# Side-chain changes in a minibinder against XisI

The target, the bacterial XisI protein: MDRINNYREIIQKIILSYTKIPYPDENIKLETVFDTQQDRYLLMIVGREKINSKYSATKRVHGCLIHVDIWDDKIWIQQDGTEEGIARDLLDAGITKDKIVLAFYDPQIREETGFAIA

The starting binder, 66 residues long: RLIPVEDVEVELKGDKVTIRFQGRTIEKTVPNPSAPFLLIRDGWFVFLFQRDGDNYRAIAAFEAPQ

The site combined a largely hydrophobic patch on the target's strands (Ile45, Val61, His62, Gly63, Leu65), the stretch from Tyr18 to Pro24, and an acidic segment from Gln79 to Gly85. The binder laid its fourth strand across this surface, with Phe37 on the patch and the backbone of Leu39 hydrogen-bonded to target Gly81.

Every structure and binding effect described here was computed, not measured. Each candidate was compared with its parent, the best design up to that point. Changes always refer to the binder.

## Pro31Asn, Ile40Asn, Ala60Lys and Gln66Tyr

This candidate was strongly disfavored by the calculation. It could not be placed reliably on the target, so its contacts are unknown. In the parent, loop residue Pro31 had rested on target Thr82 and Glu83, and strand residue Ile40 on Glu83. Making both polar may have been costly, but the four changes could not be separated.

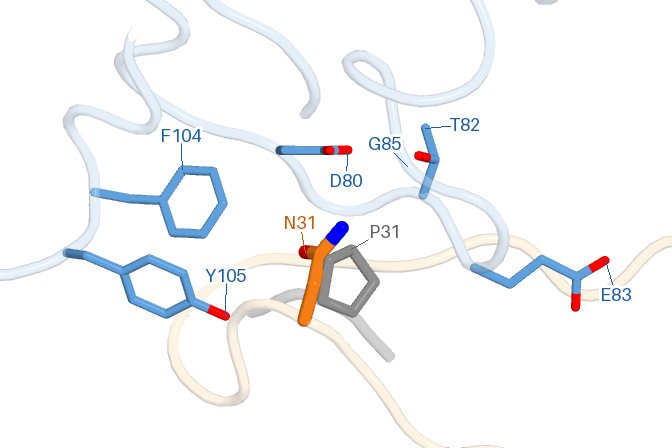
Pro31Asn, overlaid on the parent's pose near target Thr82, Glu83 and Tyr105, with the old side chain gray, the new one orange and target residues blue. Throughout, dashed lines are the polar contacts of just the one model drawn; the description keeps to bonds found in a majority of the models.

## Pro31Val and Pro36Glu

The predicted effect was positive, and this pair made the new parent. Unlike proline, valine has a backbone NH to donate, and Val31 formed a main-chain hydrogen bond with target Glu83. It also lay against target Glu84 and Gly85 and kept the bond to Tyr105. Glu36 largely gave up the proline's contact with target Gln79, and binder Arg41 lost its bond to Glu83. The new backbone pairing was a plausible source of the gain, though neither change was tried alone.

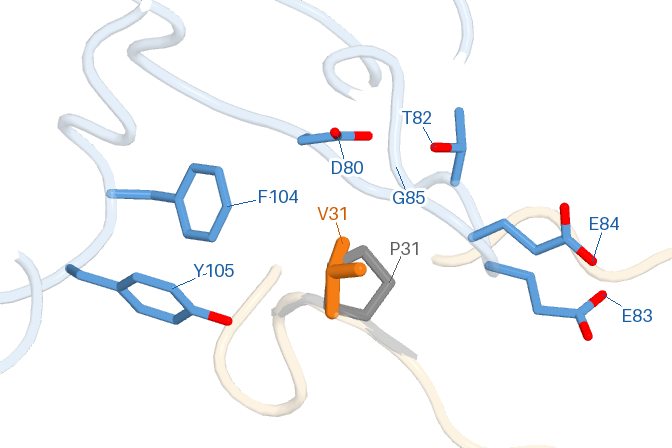
Pro31Val beside target Glu83, Glu84, Gly85 and Tyr105.

## Ala35Phe and Phe37Val

These changes were predicted to weaken binding greatly. Valine kept target Ile45 and Gly63 but traded Val61 and His62 for Cys64 and Leu65, suggesting that a short, branched side chain could not cover the same patch. Phe35, in the preceding loop, only grazed the target, just as alanine had.

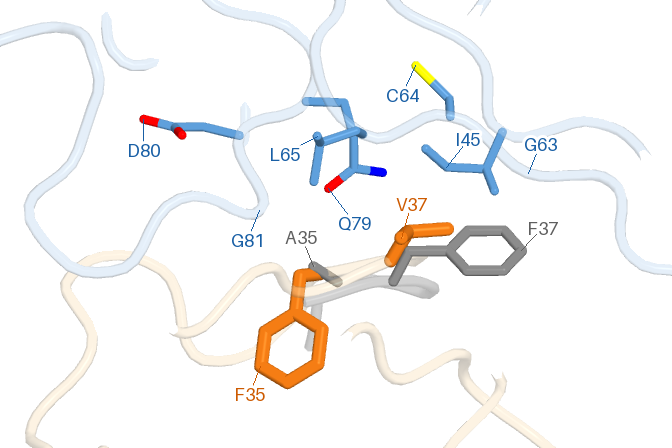
Phe37Val and Ala35Phe with target Ile45, Gly63 to Leu65 and Gln79 to Gly81.

## Asn32Gln and Ala64Leu

The calculation found little difference, and the parent was kept. In the loop, the longer Gln32 retained target Gln79 and Phe104 and added a hydrogen bond to the Asp80 backbone, while binder Val31 lost its bond to Tyr105. Leu64 sat on target Pro22, as alanine had.

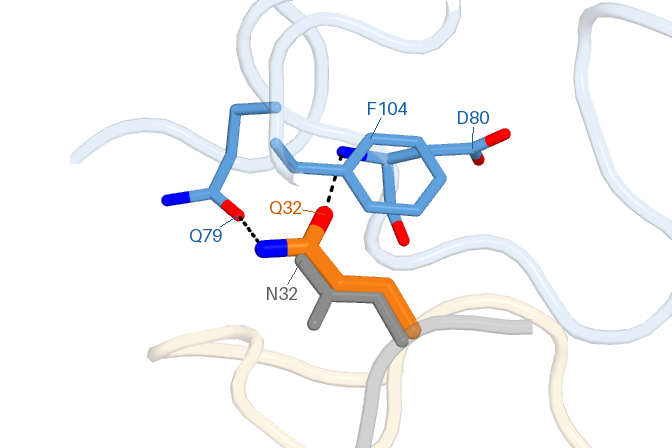
Asn32Gln among target Gln79, Asp80 and Phe104.

## Leu2Asn and Arg41Glu

Predicted binding was essentially unchanged, so neither change was retained. Asn2 still met target Pro24, and position 41 only brushed target Ile21 and Glu83 with either charge. Both positions appeared tolerant in this parent.

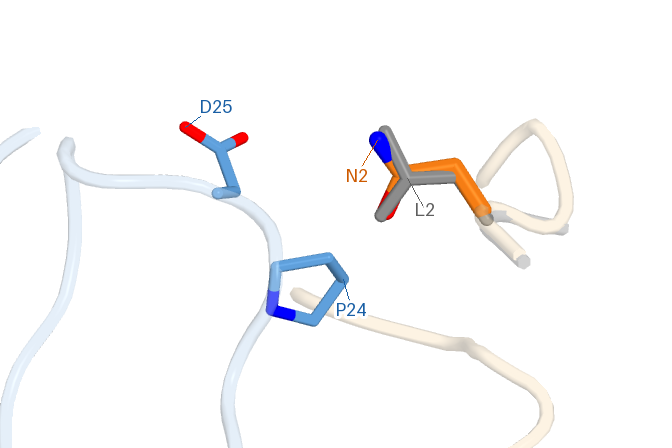
Leu2Asn next to target Pro24 and Asp25.

## Lys28Tyr and Leu38Gln

This candidate was predicted to bind worse. Tyr28, on the third strand, still lay against target Glu83 but could not replace the lysine's salt bridge, and binder Val31 lost its backbone bond to that same glutamate. Gln38 kept the leucine's contact with target Gly81. A looser hold on Glu83 was one likely explanation.

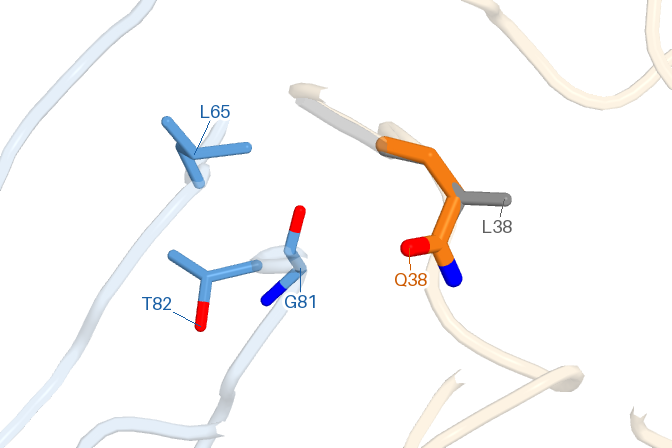
Leu38Gln near target Leu65, Gly81 and Thr82.

## Thr29His, Phe37Val, Ile40Met and Ala64Leu

The calculation disfavored this set. Val37 again shifted to target Cys64 and Leu65, this time losing Ile45 as well as Val61 and His62. Met40 gained contact with target Glu83, while His29 and Leu64 met the target as their predecessors had. The missing ring was the natural suspect, although the contacts did not explain why the penalty was milder than with the earlier Phe37Val candidate.

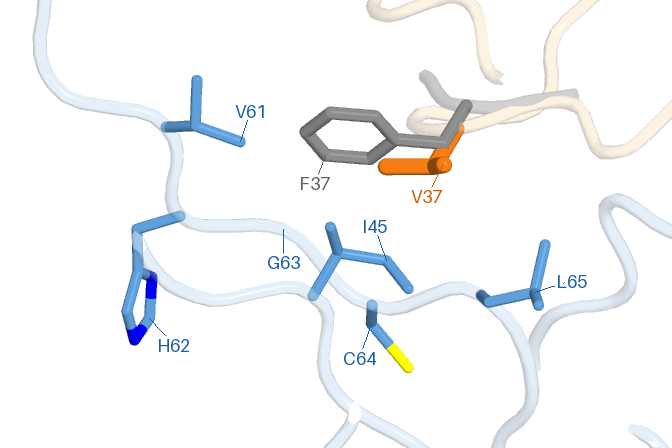
Phe37Val against target Ile45 and Val61 to Leu65.

## Lys28Gly, Leu38Asn, Arg57Tyr and Phe62Tyr

Together these were predicted to destabilize the complex. Two salt bridges disappeared, from binder Lys28 to target Glu83 and from binder Arg57 to target Glu49. New hydrogen bonds, from Asn38 to the target's Gly81 backbone and from Tyr57 to target Lys59, apparently did not compensate, nor did a bridge from binder Asp52 to that lysine. Tyr62 exchanged target Tyr23 for Pro22.

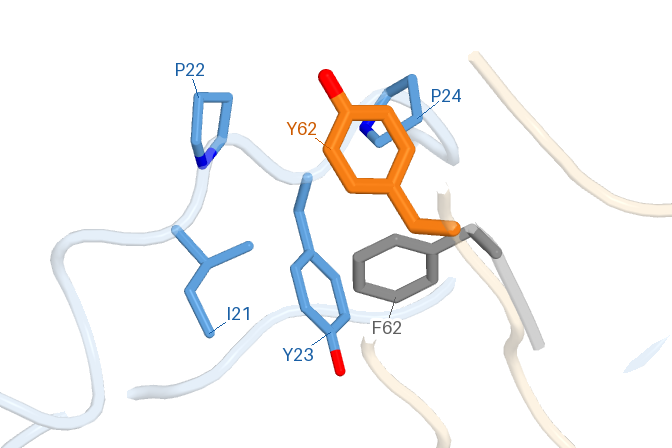
Phe62Tyr alongside target Ile21, Pro22, Tyr23 and Pro24.

## Val31Leu, Leu39Arg, Val46Trp and Ile59Met

The predicted effect was strongly negative, yet the contacts gave little sign of why. Leu31 kept its backbone bonds, Trp46 stayed on target Ile21, and Met59 swapped target Ile28 for Val61. Arg39 even added a backbone bond to target Glu83. However, it brought a charged side chain among target Tyr18, Ile21 and Leu65, where shedding its water may have been expensive.

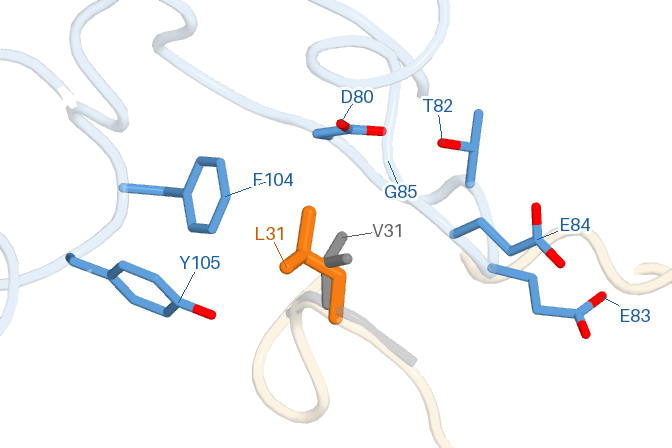
Val31Leu with target Glu83, Glu84, Phe104 and Tyr105.

## Phe37Leu and Val46Leu

Binding was predicted to weaken. Leu37 held target Ile45 and Gly63 but fell short of Val61 and His62, while Leu46, on the fifth strand, added target Tyr23 to its contact with Ile21. Hydrophobicity alone seemed insufficient at position 37, where a flat ring covered more surface.

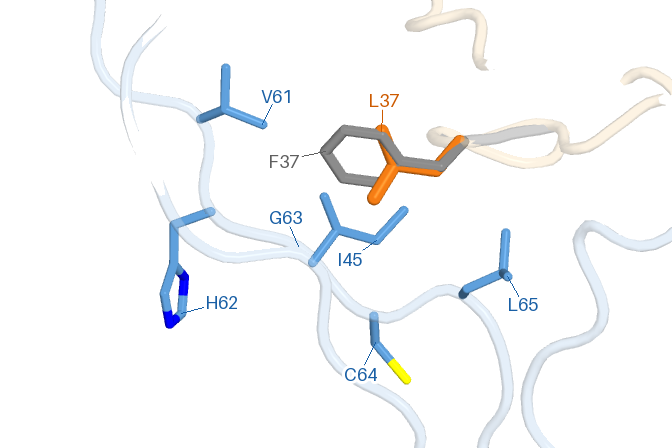
Phe37Leu over target Ile45, Val61, His62 and Gly63.

## Val17Ile, Asn32Gln, Gln50Glu and Ala60Leu

This combination was favored by the calculation and became the parent. Leu60, on the sixth strand, reached target Pro24, whereas alanine had made no lasting contact. Gln32 again bonded to the target's Asp80 backbone, and binder Leu2 picked up target Glu26. Ile17 stayed off the interface, and Glu50 sat close to the like charge of target Glu49. Because Asn32Gln had brought no gain alongside Ala64Leu, the added hydrophobic contact of Leu60 was an attractive explanation, though unproven.

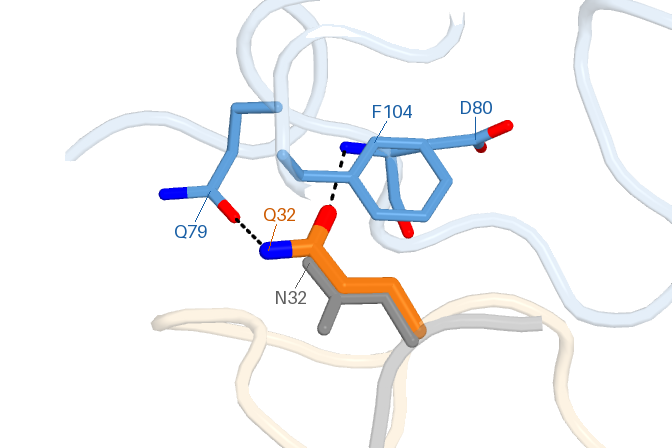
Asn32Gln facing target Gln79, Asp80 and Phe104.

## Glu36Ala, Phe37Trp, Arg57Phe and Leu60Ile

This candidate was predicted to bind far worse. In the new parent Glu36 had hydrogen-bonded to the backbone of target Cys64, and alanine lost that bond. Phe57 gave up the salt bridge to target Glu49, the larger Trp37 traded target His62 for Leu65, and Ile60 moved from target Pro24 to Tyr23 and Ile28. Any of these could have contributed.

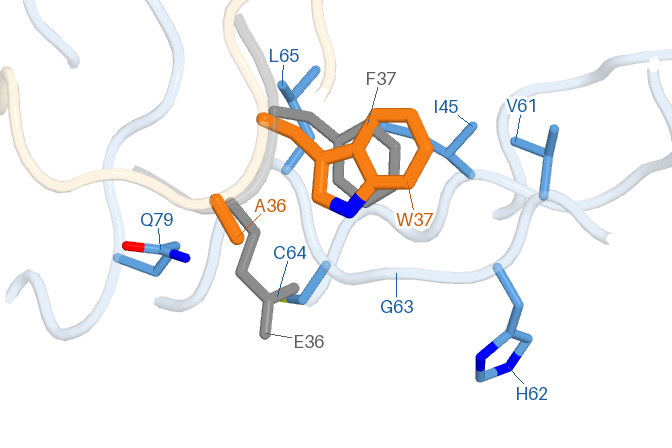
Phe37Trp and Glu36Ala near target Ile45, Val61 to Leu65 and Gln79.

## Ala35Arg, Phe37Tyr, Glu50Ala and Pro65Val

A large destabilization of the complex was predicted, which the contacts did not readily explain. Tyr37 kept the phenylalanine's partners and added a hydrogen bond to the backbone of target His62. Arg35 lay against target Asp80, and Ala50 removed a like-charge pairing, though Val65 drew back from target Pro22. Burying a hydroxyl or crowding the loop at position 35 may have carried a cost.

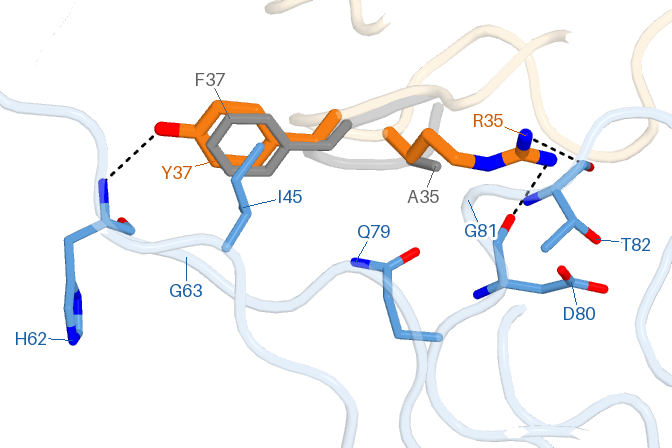
Phe37Tyr and Ala35Arg with target Ile45, His62, Gly63 and Asp80.

## Leu2Tyr, Val30Asn, Phe37Ser and Leu39Lys

The calculation strongly disfavored these changes and found no dependable binding mode. Phe37 had covered the hydrophobic patch, and Leu39 had nestled against target Tyr18 and Leu65. Replacing them with a small polar residue and a charged one probably mattered more than the changes at the peripheral positions 2 and 30.

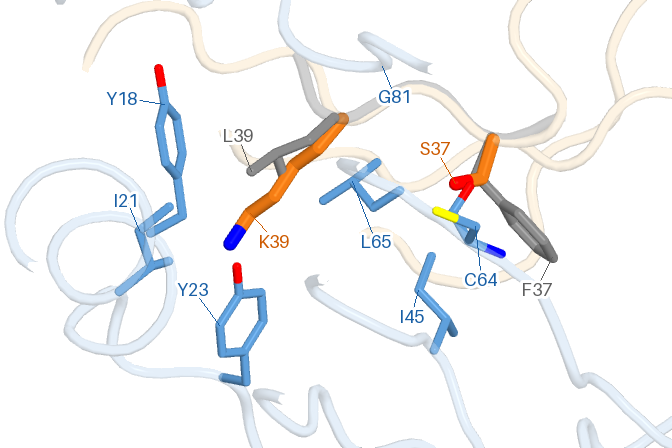
Leu39Lys and Phe37Ser, overlaid on the parent's pose near target Tyr18, Ile45, Leu65 and Gly81.

## Leu2Ile, Ala35Lys, Phe37Lys and Leu48Phe

Here the predicted effect was large and negative. Lys37 left all of the ring's partners for target Cys64 and Leu65, and Ile2 lost target Glu26. Lys35 bonded to the backbone of target Asp80 and Thr82, and Phe48 spread from target Ile45 onto Leu30 and Leu65. Those additions apparently could not offset the loss of the ring at position 37.

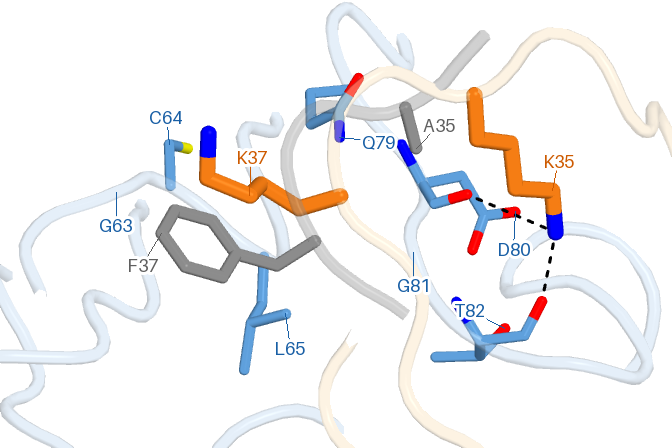
Phe37Lys and Ala35Lys beside target Cys64, Leu65, Asp80 and Thr82.

## Leu2Phe, Lys28Arg, Leu38Val and Leu39Tyr

These changes were predicted to weaken binding sharply. Arg28 preserved the salt bridge to target Glu83, but Phe2 lost target Glu26 and the shorter Val38 withdrew from target Gly81. Tyr39 kept the leucine's contacts and added target Ile21. Its bulk and hydroxyl may have suited this hydrophobic spot poorly, though the contacts did not establish that.

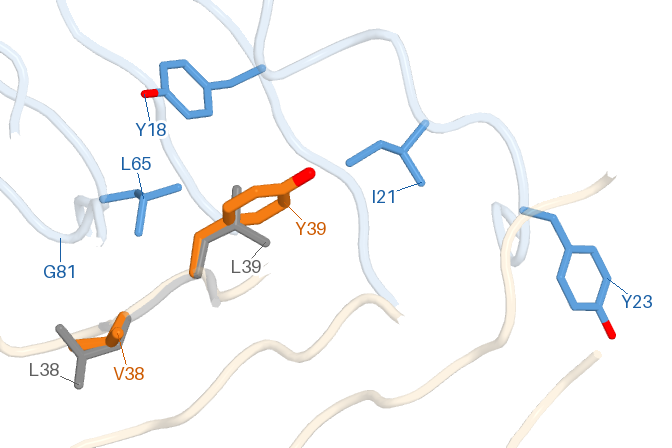
Leu39Tyr and Leu38Val among target Tyr18, Ile21, Leu65 and Gly81.

## The best design

The best design carried Pro31Val and Pro36Glu, followed by Val17Ile, Asn32Gln, Gln50Glu and Ala60Leu. It was predicted to bind far better than the starting binder, with a confidently modelled interface.

Its sequence: RLIPVEDVEVELKGDKITIRFQGRTIEKTVVQPSAEFLLIRDGWFVFLFERDGDNYRAILAFEAPQ

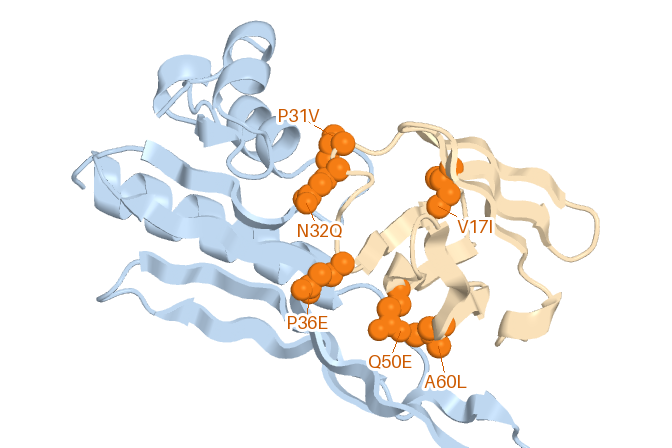
The final complex, with the target pale blue, the binder pale orange and the side chains that differ from the start as orange spheres.

## What XisI wants from a binder

Since changes always came in groups, preferences at single positions remain inferences. The predictions most consistently favored phenylalanine at binder position 37, over target Ile45, Val61, His62 and Gly63, and leucine at 39, against target Tyr18 and Leu65 with its backbone paired to Gly81. Every candidate that replaced either fared worse, even with another aromatic at 37.

Along the target's acidic segment, the predictions favored valine at binder position 31, with its backbone bonded to target Glu83, and lysine at 28 to bridge to that glutamate, together with leucine at 38. An amide at 32 served target Gln79 and Phe104. Elsewhere, the favored design used Glu36 to reach the backbone of target Cys64, Arg57 to pair with target Glu49, and Leu60 to cover target Pro24.

The calculations argued against charged or polar side chains at binder positions 37 and 39 and against giving up the salt bridges. Bulky residues at 35 also appeared only in poor candidates, though always alongside a change at 37. Extra hydrogen bonds never rescued the predicted binding of a candidate that had lost Phe37 or Leu39.